Interviewer: The target is the KfrA N-terminal DNA-binding domain-containing protein from Burkholderiaceae, or possibly one domain of it: MSAANTDTLARMRSALDQHTGGSLPAAELVKSWREAASALTLPPVFGQAMEELLRRLEMSAVFAQDSCSFSSTAVTDQLKRWLDKAATV

The starting binder is an antibody Fv: VH: QVQLVQSGAEVKKPGASVKVSCKASGYTFTYHIMHWVRQAPGQGLEWMGRIIPIFGITKYAPRLQDRVTMTRDTSTSTVYMELSSLRSEDTAVYYCARDFGLSLDYWGQGTTVTVSS VL: DVVMTQSPLSLPVTLGQPASISCKSSQSLKYRRRFSSLNWFQQRPGQSPRRLIYEVSKRASGVPDRFSGSGSGTDFTLKISRVEAEDVGVYYCMQRLVTQATFGQGTRLEIK

Predicted starting complex, target first:
Amino acid sequence: MSAANTDTLARMRSALDQHTGGSLPAAELVKSWREAASALTLPPVFGQAMEELLRRLEMSAVFAQDSCSFSSTAVTDQLKRWLDKAATV
Amino acid sequence: QVQLVQSGAEVKKPGASVKVSCKASGYTFTYHIMHWVRQAPGQGLEWMGRIIPIFGITKYAPRLQDRVTMTRDTSTSTVYMELSSLRSEDTAVYYCARDFGLSLDYWGQGTTVTVSS
Amino acid sequence: DVVMTQSPLSLPVTLGQPASISCKSSQSLKYRRRFSSLNWFQQRPGQSPRRLIYEVSKRASGVPDRFSGSGSGTDFTLKISRVEAEDVGVYYCMQRLVTQATFGQGTRLEIK
């Protein structure tokens, strides 16, 4: 959408790639995305969806060996979709 | 004019499923969360769950999560709520309601679902 | 779960007199230290709920100024300064601060 969003979204995608590649812990990814999101100009629903996904990621990080209900791969795929949709706004 | 228009009344037998639709107009469908709330006869309002239409992300009330499924079709600006394994206690009016600003600012007209043997 | 508790549950009122409805939440409803996220809805007989108040005290479009909301944190009040016949119905408080929205039990307002 805007040039300001483009740079911020690229930074968020880089952090997500670092996390999925194993070089950035989930807690640091979450912190990075929350901080970056304040610079975005997007419909409020994007922030609401992002926060839901980040909370799911936080829950999986706290219960790292919990095999019952959480999958970081499913959440990180949704974060990628979030970025893709945000880039088209 | 924001409008939420729901599908018509349904009569079902116990054990069946029902799928209620809610067609949105007058706003950008994918920019708002949609909730489903039901009301049994003479009773209060019970939140069933919500869907974030742009992503299809759902969250359901714990009491219903085994039986409820919410979906959407962004091409028709429509959300759906399906409730399975119906019981007489599921007899209610089912509402869709649009989320804005941590509030429910517009409500559909309601869909009466009657579960009787 | 955030529990919302209303009182009274039944509220007979004489036309032209004030009415007051209390709503208490089991948890603070403060959002980002800016405002409390508390909503009030009116449901007239046979109709869908209609939003009256959001953010504790902001009236929705088309809501008469005889309706007012107040409170903070966990304690909230809806007031009607002068009850009119069209105010008959059930009033619900609601929070949607967390993803799972929860409603009070409802307060039935009737003209006595």

Where do they meet?

Designer: On a mostly helical patch. H: and L: mark the antibody's heavy and light chains, target residues have no prefix, and numbering is sequential along each chain. In CDR-H2, H:Phe55 lies against Phe46, Ala49, Trp82 and Lys85, flanked by H:Ile52, H:Ile54 and H:Ile57. H:Arg50 forms a salt bridge with Glu52. All structures and binding effects here are computed, not measured.

Interviewer: What does round one do with H:His32→Ile, H:Phe55→Trp and H:Thr58→Glu?

Designer: Predicted affinity falls steeply. Originally H:His32 grazes Val45, H:Phe55 covers the hydrophobic patch, and the H:Thr58 backbone hydrogen-bonds to Arg56. The variant has no reliable placement on the target. Tryptophan may be too bulky, but the edits cannot be separated, and the start remains the running best.

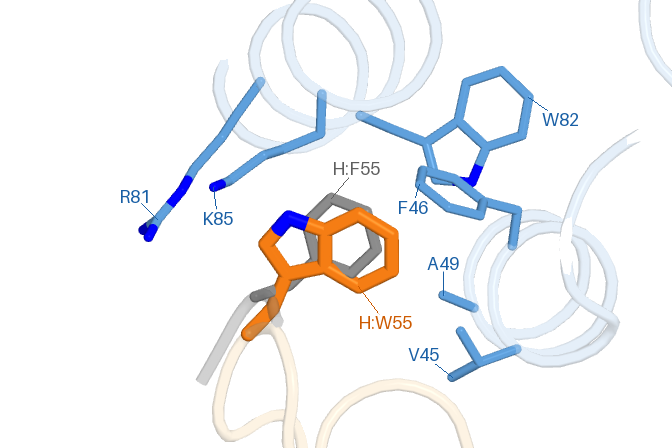
H:Phe55→Trp near Phe46, Ala49, Trp82 and Lys85, with the old side chain gray, the new one orange and target residues blue. Throughout, dashed lines are the polar contacts of just the one model drawn; the text counts only contacts that most of the models share.

Interviewer: And H:Ile52→Trp alone?

Designer: Computed binding goes far down. The isoleucine rests on Ala49, and with tryptophan the binding arrangement becomes uncertain. Alanine's tiny side chain lets a partner approach closely, which probably leaves no room for a double ring.

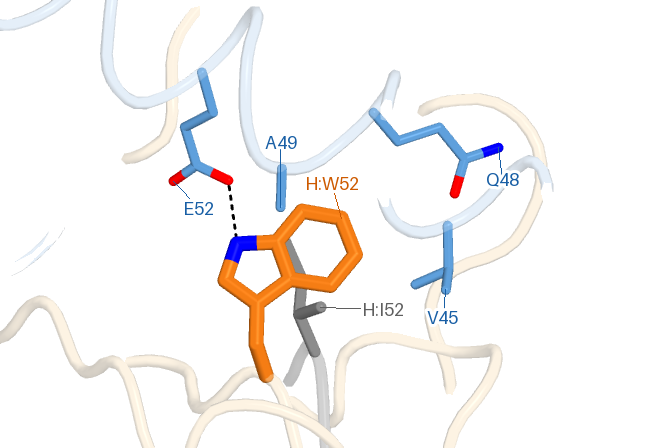
H:Ile52→Trp beside Val45, Gln48, Ala49 and Glu52.

Interviewer: Round three combines H:Ile52→Trp with H:Tyr31→Arg and L:Leu29→Asp. What happens?

Designer: Again predicted affinity falls a long way. In the running best, H:Tyr31 leans on Pro43 and L:Leu29 has no lasting target contact. The new contacts cannot be trusted, but the tryptophan is damaging by itself, and its companions do not rescue it.

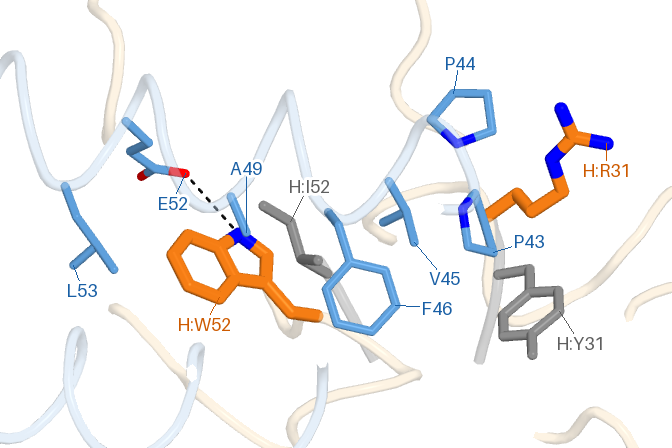
H:Ile52→Trp and H:Tyr31→Arg, with Pro43, Val45, Ala49 and Glu52.

Interviewer: What about H:Phe55→Asp with H:Asp99→Asn?

Designer: Computed binding goes down sharply, and no dependable complex emerges. H:Asp99, in CDR-H3, only brushes Gln48 to begin with. The likelier cause is at H:55, where a short, charged group that is costly to bury replaces a ring suited to Phe46 and Trp82.

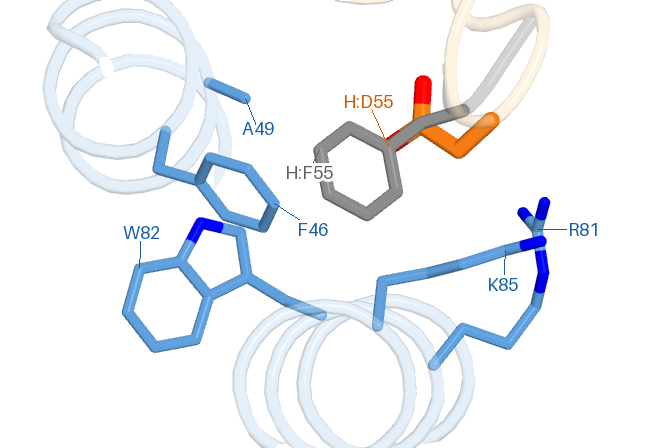
H:Phe55→Asp, overlaid on the earlier pose, among Phe46, Ala49, Trp82 and Lys85.

Interviewer: And when H:Phe55→Asp is paired with H:His32→Ile?

Designer: Predicted affinity falls heavily here too, and the pose is unresolved. H:His32 has only its glancing contact with Val45 to lose, so the shared aspartate is the natural suspect, though it never appears alone. Nearby Arg81 and Lys85 apparently do not make an acid welcome.

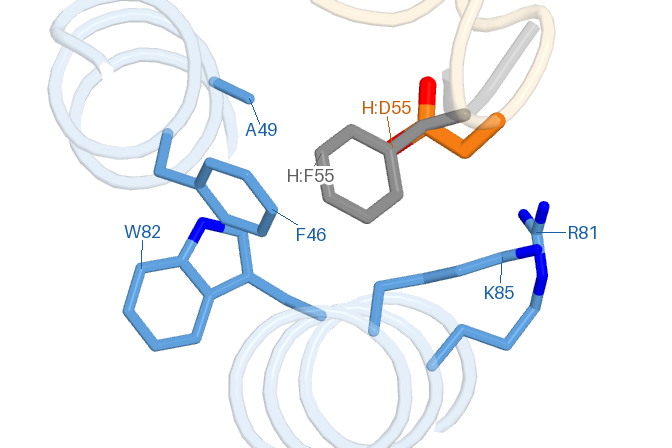
H:Phe55→Asp, superimposed on the earlier pose, with Phe46, Arg81, Trp82 and Lys85.

Interviewer: Round six is L:Val98→Leu, in CDR-L3. How does it fare?

Designer: Predicted affinity rises. Valine makes no consistent contact, whereas leucine reaches Glu51 and Arg55. Charged residues have hydrocarbon stems, and the longer side chain plausibly settles against them. This variant becomes the running best.

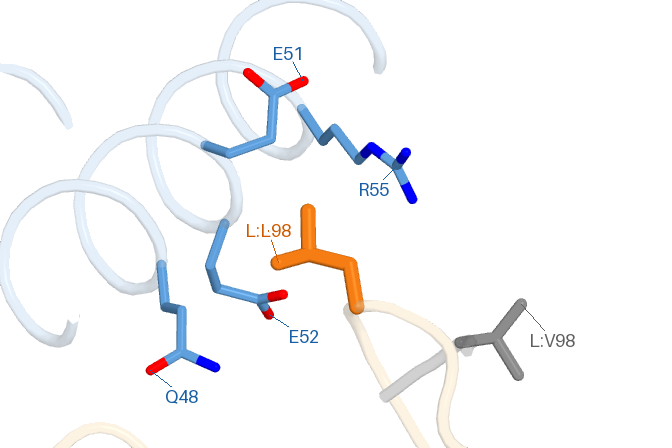
L:Val98→Leu facing Gln48, Glu51, Glu52 and Arg55.

Interviewer: What does H:Ile57→Met do on that background?

Designer: Computed binding goes up, and the edit is kept. In this background isoleucine contacts only Leu53, while methionine spans Ala49, Glu52 and Leu53, perhaps because its flexible chain follows the helix better. Elsewhere, L:Thr99 meets Glu52, and the backbone hydrogen bond from H:Thr58 to Arg56 disappears.

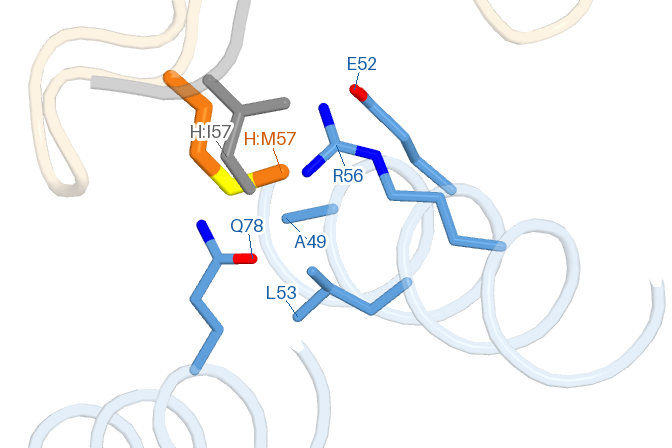
H:Ile57→Met alongside Ala49, Glu52, Leu53 and Arg56.

Interviewer: Round eight has H:Tyr31→Arg and L:Leu98→Val. What is the result?

Designer: Predicted affinity falls, so neither is retained. Arginine still touches Pro43, as tyrosine does, but valine gives up leucine's contacts, which now include Gln48 as well as Glu51 and Arg55. That fits round six, although the arginine's own share is unknown.

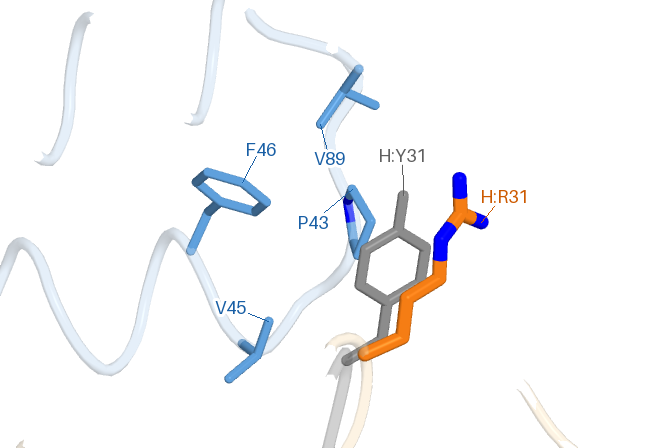
H:Tyr31→Arg near Pro43, Val45, Phe46 and Val89.

Interviewer: How about H:Phe55→Ile by itself?

Designer: Computed binding goes down a great deal. Isoleucine keeps Lys85 but loses Phe46, Ala49 and Trp82, and the antibody shifts on the target. Being hydrophobic seems insufficient here: the patch probably needs the reach and flat face of the phenyl ring.

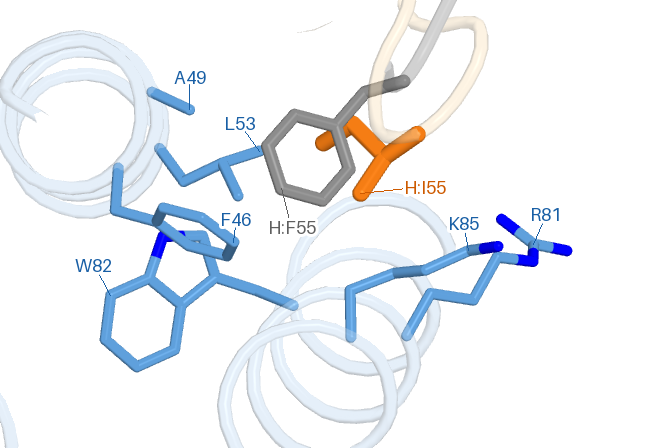
H:Phe55→Ile amid Phe46, Ala49, Trp82 and Lys85.

Interviewer: Round ten brings H:Gly56→Glu and H:Asp99→Leu. What follows?

Designer: Predicted affinity rises, and both join the running best. Neither residue at H:56 holds a target contact, and H:99 just skims Gln48 before and after, so direct contacts do not explain it. Elsewhere, the H:Gly101 backbone gains a hydrogen bond to Gln48 and L:Arg32 meets Glu51, although H:Arg50 comes near the similarly charged Arg56. The loops may settle differently, but neither edit can take sole credit.

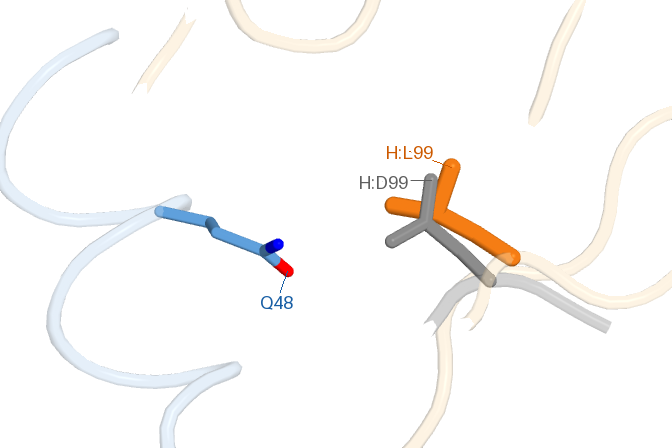
H:Asp99→Leu next to Gln48.

Interviewer: What of H:Ile54→Ser with L:Phe35→Val?

Designer: The pair sends computed binding far down. Beforehand, H:Ile54 sits against Phe46, and L:Phe35, in CDR-L1, covers Gly47, Gln48 and Glu51. Afterwards there is no credible pose. Both edits remove nonpolar surface from the interface, and either could be responsible.

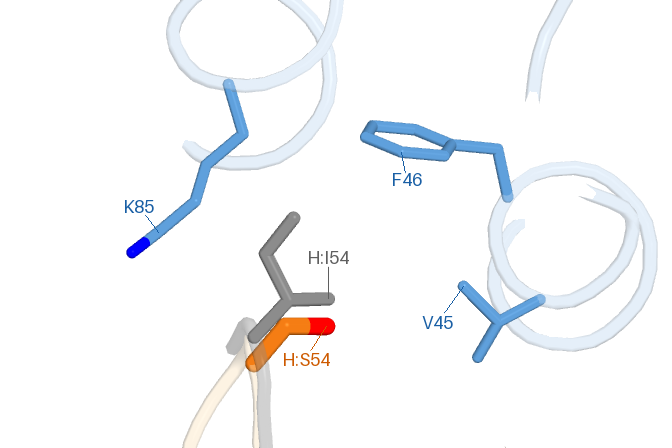
H:Ile54→Ser with Val45, Phe46 and Lys85.

Interviewer: Round twelve is H:Tyr31→Val, in CDR-H1. How does it compare?

Designer: Predicted affinity falls sharply. Valine touches Pro43 and Val45 just as tyrosine does, so the local partners do not account for it. Farther off, H:Ile33 loses Gln48 and L:Tyr31 loses a hydrogen bond to Glu51, while H:Ile54 gains Lys85 and H:Arg50 leaves Arg56. The larger side chain may help seat the whole antibody, and the running best keeps it.

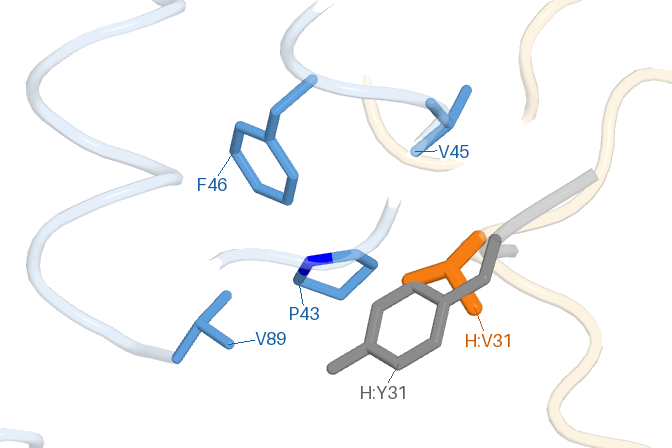
H:Tyr31→Val beside Pro43, Val45, Phe46 and Val89.

Interviewer: And H:Phe55→Leu together with L:Phe35→Ile?

Designer: Computed binding goes down by a wide margin. Leucine retains Trp82 and Lys85 but misses Phe46 and Ala49. Isoleucine keeps none of the contacts L:Phe35 makes with Gly47, Gln48 and Glu51, and both L:Arg32 and L:Leu98 lose Glu51. A ring may lie especially well where glycine leaves the helix exposed, but this round cannot divide the loss between the edits.

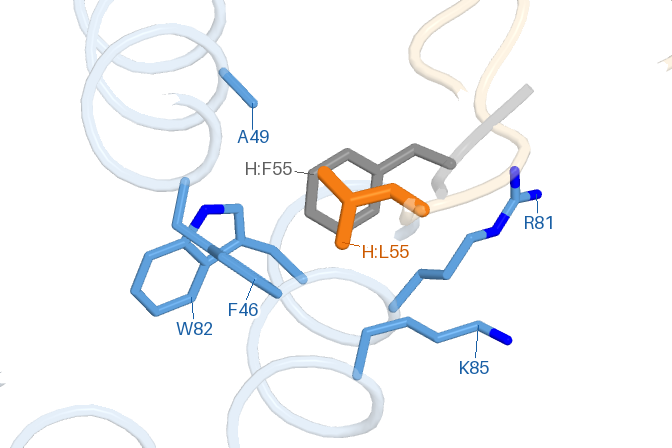
H:Phe55→Leu among Phe46, Ala49, Trp82 and Lys85.

Interviewer: What comes of L:Arg33→Asp, L:Arg34→Pro and L:Leu97→Gly?

Designer: Predicted affinity rises, and all three are carried forward. None of the old residues steadily touches the target, and of the new ones only L:Asp33 grazes Arg55. Removing positive charge near that arginine may help, while proline and glycine may reshape CDR-L1 and CDR-L3. Their separate effects are unknown.

The surroundings change too. L:Arg96 gains a hydrogen bond to Gln48 and H:Lys59 meets Glu52, while the bonds from H:Gly101 to Gln48 and L:Tyr31 to Glu51 vanish. One close pairing of positive charges, H:Arg50 with Arg56, gives way to another, framework H:Arg72 with Arg81.

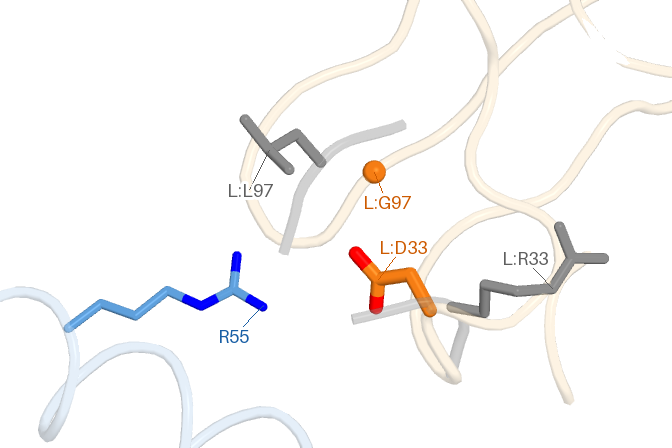
L:Arg33→Asp and L:Leu97→Gly, shown with Arg55.

Interviewer: How do H:Tyr31→Asp, H:Ile54→Gln and H:Met57→Trp fare?

Designer: Computed binding goes down, leaving the running best unchanged. Aspartate keeps Pro43, glutamine keeps Phe46 but loses Lys85, and tryptophan keeps Ala49 and Leu53 while trading Glu52 for Gln78. H:Lys59 also loses Glu52, and L:Arg96 and L:Leu98 lose Gln48, although H:Gly101 regains its bond there. No single edit can be blamed.

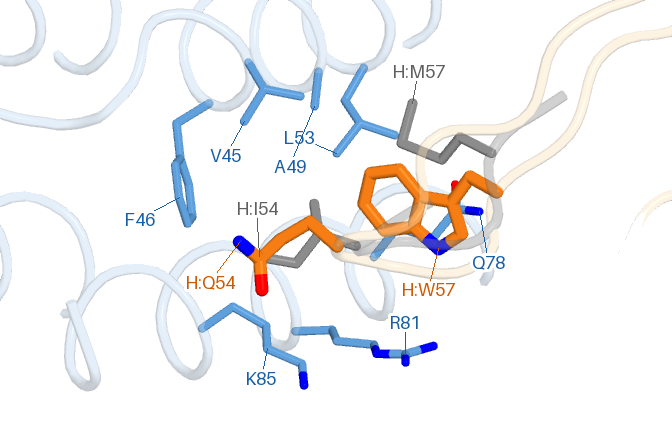
H:Met57→Trp and H:Ile54→Gln, with Phe46, Ala49, Leu53, Gln78 and Lys85.

Interviewer: Which design is best overall?

Designer: The one from round fourteen, with predicted affinity far above the start. It carries H:Gly56→Glu, H:Ile57→Met, H:Asp99→Leu, L:Arg33→Asp, L:Arg34→Pro, L:Leu97→Gly and L:Val98→Leu, and its interface is modelled with confidence: VH: QVQLVQSGAEVKKPGASVKVSCKASGYTFTYHIMHWVRQAPGQGLEWMGRIIPIFEMTKYAPRLQDRVTMTRDTSTSTVYMELSSLRSEDTAVYYCARLFGLSLDYWGQGTTVTVSS VL: DVVMTQSPLSLPVTLGQPASISCKSSQSLKYRDPFSSLNWFQQRPGQSPRRLIYEVSKRASGVPDRFSGSGSGTDFTLKISRVEAEDVGVYYCMQRGLTQATFGQGTRLEIK

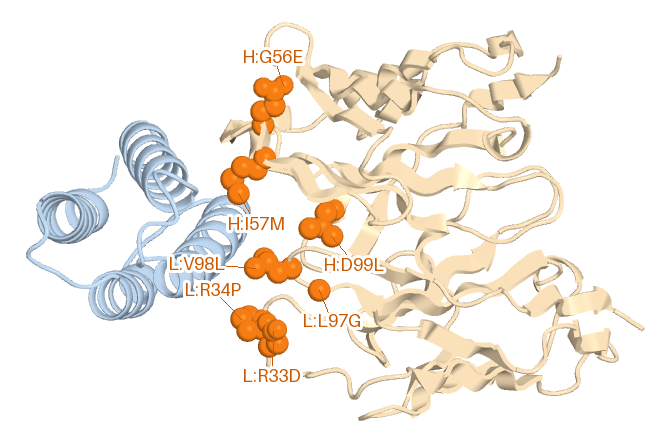
The whole final complex, with the target pale blue, the binder pale orange and side chains that differ from the start as orange spheres.

Interviewer: So what does this target want from a binder?

Designer: The predictions favor a closely fitted hydrophobic CDR-H2: phenylalanine at H:55 against Phe46, Ala49, Trp82 and Lys85, isoleucines at H:52 and H:54, and flexible methionine at H:57 along Ala49, Glu52 and Leu53. They also favor tyrosine at H:31 over Pro43, leucine's reach at L:98 toward Glu51 and Arg55, and probably a ring at L:35 over Gly47. The best model has polar links from H:Arg50 to Glu52 and L:Arg96 to Gln48, though no edit tests them.

They disfavor tryptophan at H:52 and valine at H:31 or L:98. Every variant that replaces H:Phe55, whether with a larger, aliphatic or charged side chain, has far lower computed binding, although only isoleucine is tried alone.